Client: The target is profilin, with this sequence: MTVFFLLQVSKEELAKLVQGFEKQDILTSSGVTLAGNRYIYLSGTDRVIRAKLGKVGVHCMKTTQAVVVSLYEDPIQPQQAASVVEKLGDYLITCGY

The starting minibinder is: MIKIKKLSKINDPDWIVIQMSSEKIHYIRNLIIIKNKKNKKTKESKYKGPPGEVEAYFYYEGGKYDEKEVEKFFKKIAKIFEKVLEEIQ

The two are predicted to dock like this:
Amino acid sequence: MTVFFLLQVSKEELAKLVQGFEKQDILTSSGVTLAGNRYIYLSGTDRVIRAKLGKVGVHCMKTTQAVVVSLYEDPIQPQQAASVVEKLGDYLITCGY
Amino acid sequence: MIKIKKLSKINDPDWIVIQMSSEKIHYIRNLIIIKNKKNKKTKESKYKGPPGEVEAYFYYEGGKYDEKEVEKFFKKIAKIFEKVLEEIQ
């Protein structure tokens, strides 16, 4: 079993994700695509996006200059993924990102 | 023990993507997408880690990159990731 892999996220995927925090219909209509996988949009605000594909959940948080993305699956719960993303995002904000 | 996988190249010089994982908790992976702070033209530069590690590519201003500043940044992020993963366990 491969425990690690490198995600190759494209420029188009990043642009749509970043735009989707402000214009959520971009993501509700086309999903959240990361490295060729299309995750089904679940919910979002101007700063948070949640999505899912099968057993893999995605939690995204926008900061001033960055987007933090966490991919998770059981036994990790959505709240735990949110906590990871929020703490990383808070650090980036402190650093001016 | 937390291991940081150094970032591979992406097609947009305005973005840096960081992937991190844990030897203990392999069910969660974080991608940190950081827009290049400098909006100047950049050239691809290659960072090659110690033997046995994945090669990484960074885009930054002027085709130059400060290896020490990049490593310092990754180490800070890795420490935060490690701390947060401990709270999950």

Consultant: All structures and binding changes here are computed predictions, not measurements.

Client: Say whether swapping in M20R and I32W on the binder raises binding.

Consultant: It doesn't; predicted binding falls, so the start remains the running best. Binder M20 rests against target L88, while I32 grazes target V67, V68 and L92. The variant cannot be placed reliably. A charge and a bulky ring may both suit this hydrophobic patch poorly, but their effects can't be separated.

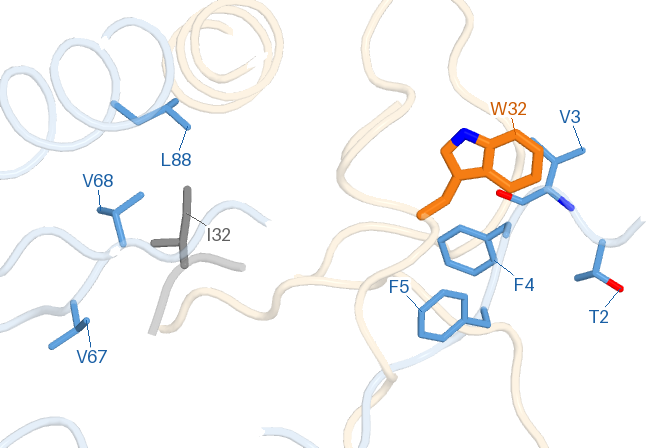
I32W is laid onto the earlier pose near target V67, V68 and L88, with the old side chain gray, the new one orange and target residues blue. Only one of the repeated predictions is pictured each time, with dashes for its possible hydrogen bonds; the text goes by what most predictions agree on, which may be fewer bonds.

Client: Following I10V, how does the binder compare with the running best?

Consultant: It is predicted to bind comparably, and I10 stays. This binder loop residue only brushes target V9 and L14, and the shorter valine makes no lasting contact. There seems to be little to lose.

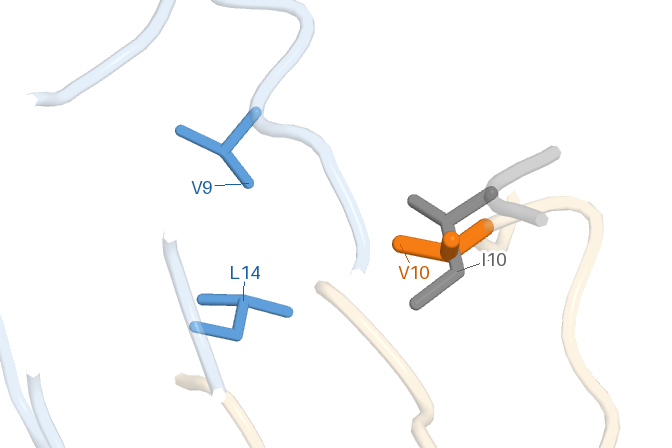
I10V is shown near target V9 and L14.

Client: Is the binder improved by D12L with F81P?

Consultant: It appears not; modelled binding worsens, and both swaps are dropped. Binder loop residue D12 lies against target K11, and helix residue F81 against target V84. The variant has no dependable pose. Proline removes the aromatic ring and tends to break helices, though losing an acid beside a lysine could also matter.

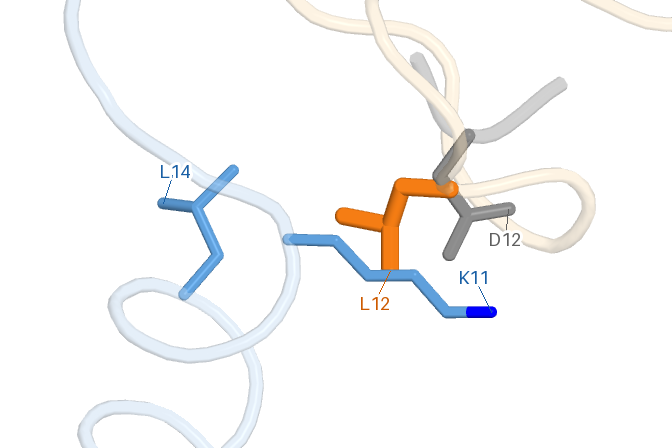
D12L is shown near target K11 and L14.

Client: What do P13N and E86K do to binding?

Consultant: They strengthen predicted binding, giving a new running best. Neither binder position, 13 in a loop or 86 in the helix, touches the target steadily before or after. Elsewhere, binder I10 and R29 gain target A15 and L7 respectively, while binder D12 and W15 lose target K11 and L14. These contacts don't explain the gain or single out either swap.

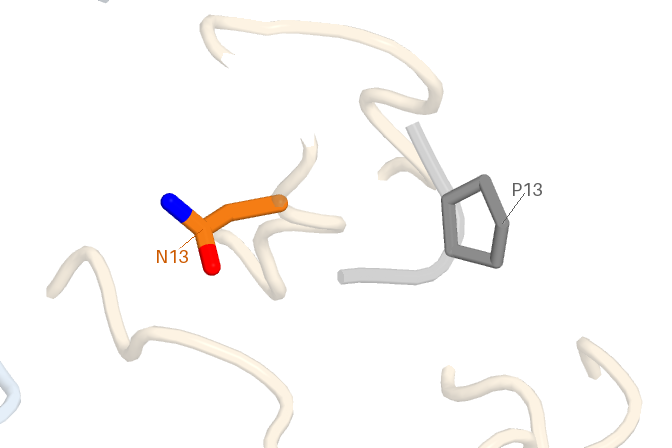
P13N is shown with the old binder laid onto the new pose and no target residue close enough to draw.

Client: Say whether N30Y raises binding.

Consultant: It doesn't; it lowers computed binding, so N30 stays. It sits in the binder's third strand, which pairs with a target strand, and touches target S70 and L88. With tyrosine the pose becomes uncertain, perhaps because the ring has too little room there.

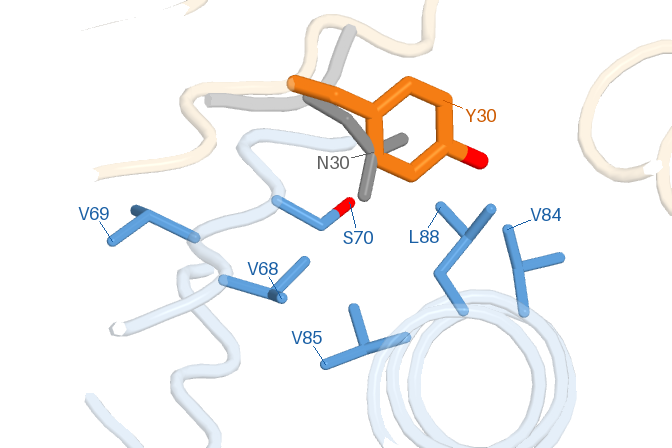
N30Y is shown among target S70, V84 and L88.

Client: After K5N and I32Q, how does binding compare with the running best?

Consultant: It is predicted to be far worse, and neither swap is kept. In the running best, binder K5, in the first strand, has no stable contact, while I32 meets target V68. The variant's placement is unreliable. I suspect polar glutamine in a hydrophobic spot, but this step doesn't isolate it.

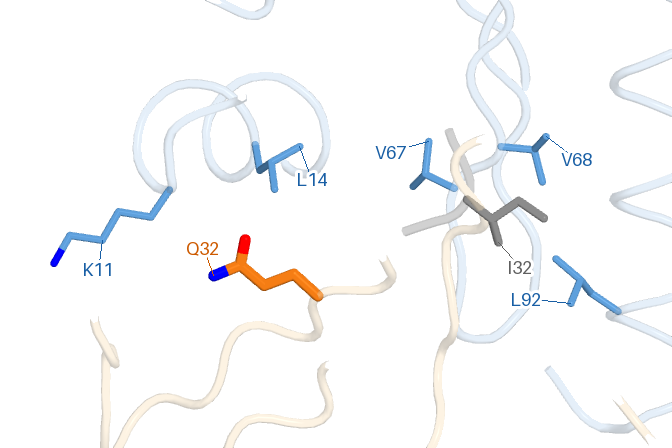
I32Q is laid onto the earlier pose near target V67, V68 and L92.

Client: Is the binder improved by Q19L?

Consultant: It appears so; predicted binding rises, and this becomes the running best. Q19, in the binder's second strand, touches target L6 and L7 and hydrogen-bonds to the latter's backbone. Leucine gives up that bond and nestles against target V3, F4 and L7. Binder R29 also gains target V3 and a hydrogen bond to the backbone of target M1. The target's greasy N-terminal stretch plausibly welcomes an aliphatic partner of this size.

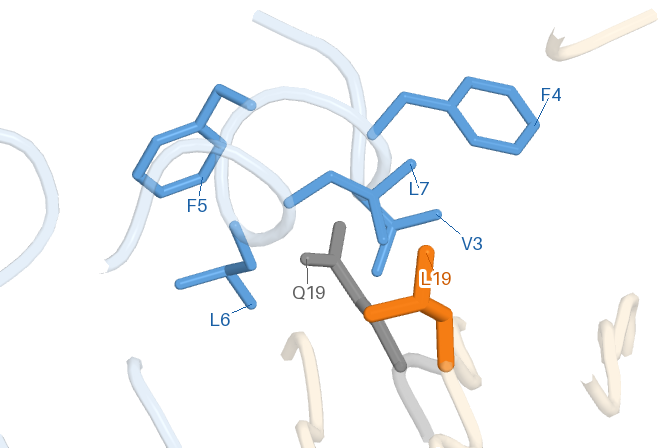
Q19L is shown beside target V3, F4, L6 and L7.

Client: What does Y27K do to binding?

Consultant: It greatly weakens modelled binding, so Y27 stays. This binder loop tyrosine lies along target E73, D74 and P75. Lysine keeps the backbone hydrogen bond and packing with E73 but loses D74 and P75. A positive charge looks attractive beside those acids, yet a ring against proline is apparently worth more.

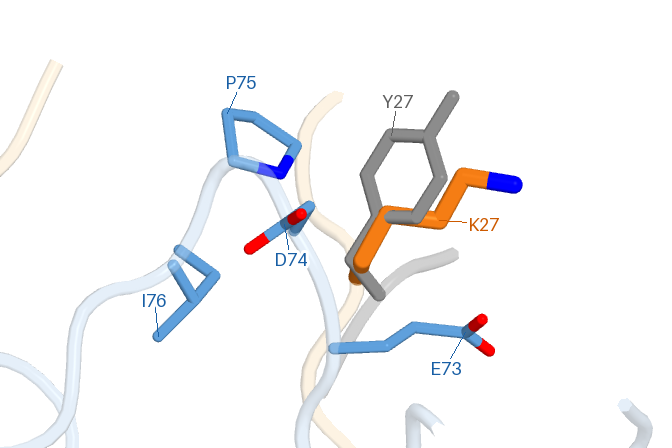
Y27K is shown beside target E73, D74 and P75.

Client: Say whether I88L raises binding.

Consultant: It doesn't; predicted binding drops sharply, and I88 stays. At the end of the binder's helix, I88 touches target Q80 and hydrogen-bonds to it through the backbone. Leucine adds target I76 and V84, but the bond disappears, the pose shifts, and binder L19 loses target V3 and F4. The altered branching may unsettle the wider fit.

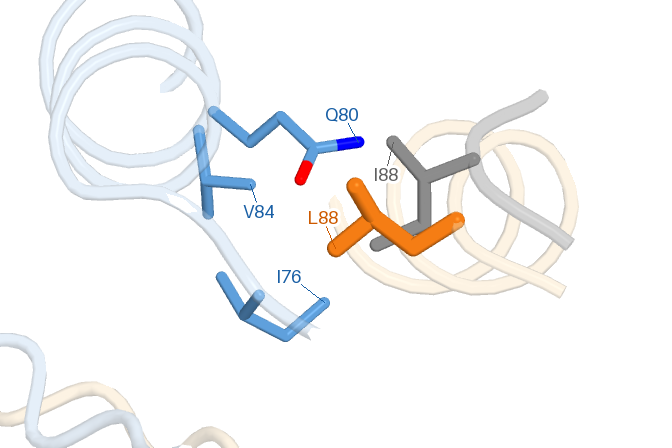
I88L is shown near target I76, Q80 and V84, with the old binder laid onto the new pose.

Client: Following L19F, how does the binder compare with the running best?

Consultant: It is expected to bind far worse, so L19 stays. Phenylalanine meets target L6 and L7 but not V3 or F4, and binder S21 also loses target V3. Given that leucine outdoes both glutamine and phenylalanine, shape probably matters here alongside hydrophobicity.

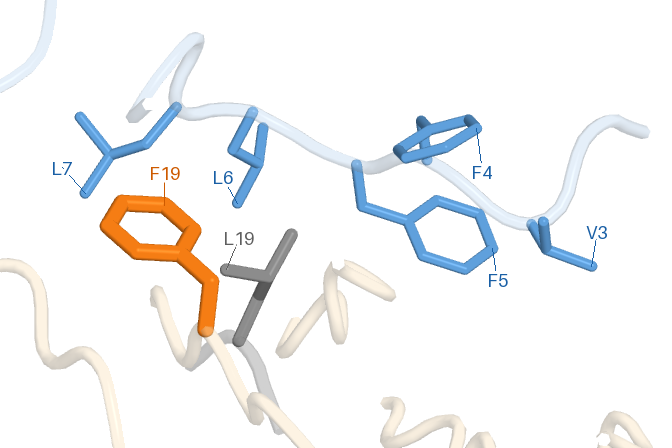
L19F is shown beside target V3, F4, L6 and L7.

Client: Is the binder improved by I34L with F73A?

Consultant: It appears not; computed binding worsens greatly, and both are discarded. Binder I34, in the third strand, touches target A66, L92 and Y97, while helix residue F73 covers target Y91, L92, C95 and Y97. No trustworthy pose emerges for the variant. Alanine would probably leave a hollow in this cluster, though I34L may contribute.

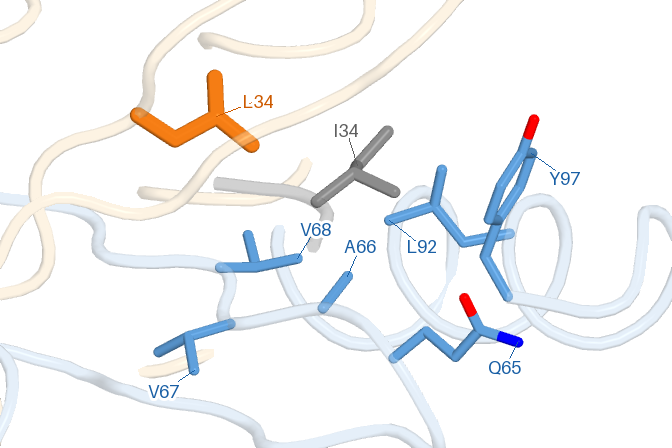
I34L is laid onto the earlier pose near target A66, L92 and Y97.

Client: What does I32F do to binding?

Consultant: It weakens predicted binding, so I32 stays. The ring keeps target V68 and reaches target L88 and L92, but binder M20 loses its hold on L88. A larger side chain may gain contacts by crowding its neighbours.

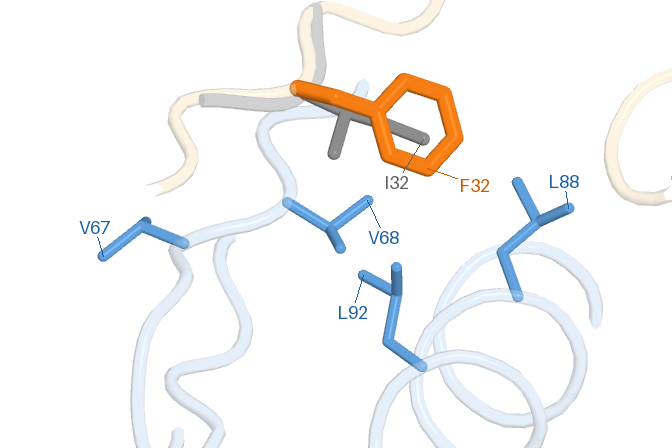
I32F is shown among target V68, L88 and L92.

Client: Say whether K6V raises binding.

Consultant: It does in the prediction, and the swap joins the running best. K6, in the binder's first strand, only skims target L7 and Q8; valine has no persistent contact. Binder K5, W15 and L19 gain target L7, V18 and L6 respectively, while other contacts go, including L19's with target F4. Valine favors strands, so the benefit may be indirect; the contacts don't settle it.

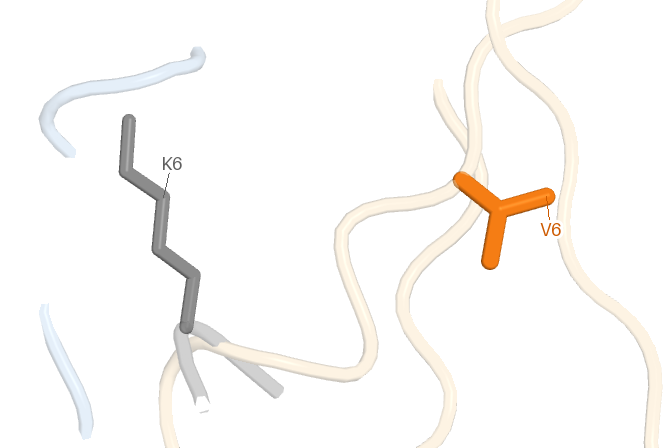
K6V is shown with the old binder laid onto the new pose and no target residue within drawing range.

Client: With L31A and K72R, how does binding compare with the running best?

Consultant: It is modelled as worse, so neither carries forward. Binder position 31, in the third strand, keeps its backbone hydrogen bond to target V69, and alanine touches target L6, which binder L19 and R29 lose. In the binder's helix, K72 grazes target Y91, whereas arginine finds no steady partner. Shrinking the leucine may disturb nearby packing, but either swap could be responsible.

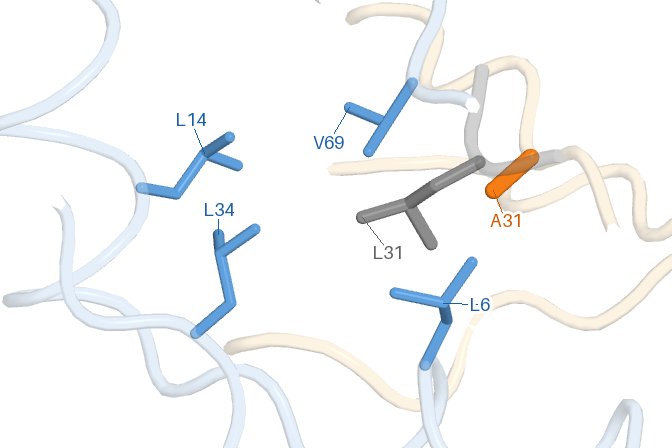
L31A is shown near target L6, L14 and V69.

Client: Is the binder improved by I10L?

Consultant: It appears not; predicted binding is about level, and I10 stays. Leucine trades a glancing touch on target V9 for packing against target S10 and K11. As with valine, this loop position seems tolerant of similar side chains.

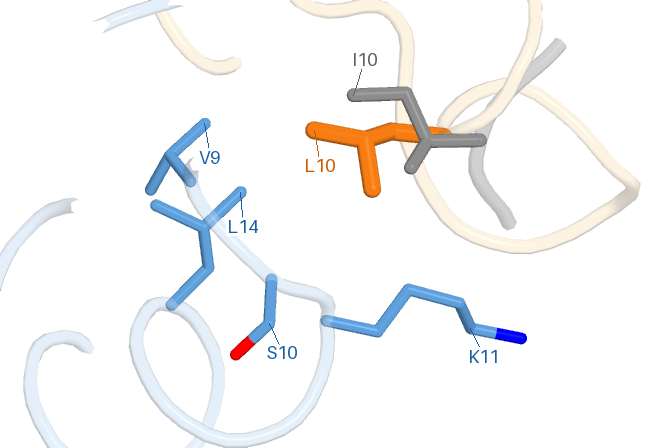
I10L is shown near target V9, S10 and K11.

Client: What does the binder swap V84E do to binding?

Consultant: Nothing notable; computed binding holds steady, so valine stays. Glutamate preserves this helix position's contacts with the target's own V84 and K87 and adds a hydrogen bond to target S83. The cost of partly burying a charge may offset that bond.

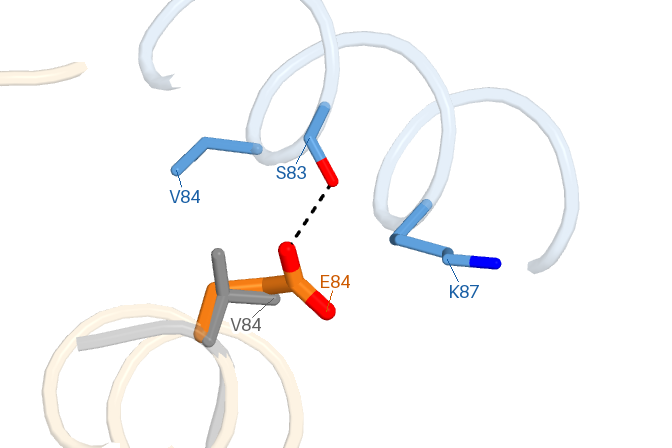
Binder V84E is shown beside target S83, V84 and K87.

Client: Which design is best overall?

Consultant: The one carrying K6V, P13N, Q19L and E86K, predicted to bind far better than the start: MIKIKVLSKINDNDWIVILMSSEKIHYIRNLIIIKNKKNKKTKESKYKGPPGEVEAYFYYEGGKYDEKEVEKFFKKIAKIFEKVLKEIQ

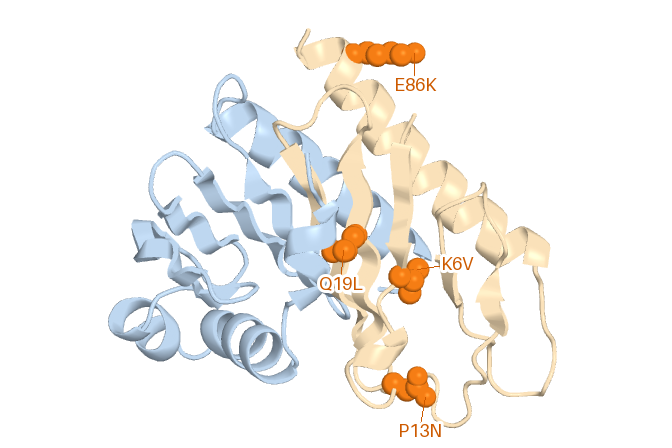
The final complex shows the target in pale blue and the binder in pale orange, with side chains changed from the start as orange spheres.

Client: What does this target want from a binder?

Consultant: The predictions favor backbone pairing, with binder Y27, R29, L31, I33 and K35 bonding to target E73, L71, V69, V67 and Q65. Beside that strand, binder M20, F73, I77, I80 and F81 form a hydrophobic face against the target helix running through V84, L88 and Y91.

Among the binder side chains tried alone, they favor leucine at 19 against the target's N-terminus, tyrosine at 27, compact asparagine at 30, and isoleucine at 32 and 88. Valine at 6 and the N13 and K86 pair help without steady contact, while positions 10 and 84 show some tolerance.

They argue against aromatic bulk at binder positions 19, 30 and 32, lysine at 27 and leucine at 88. Less certainly, since these swaps come in pairs, they discourage charge at 20, a polar residue at 32, alanine at 31 or 73, and proline within the helix.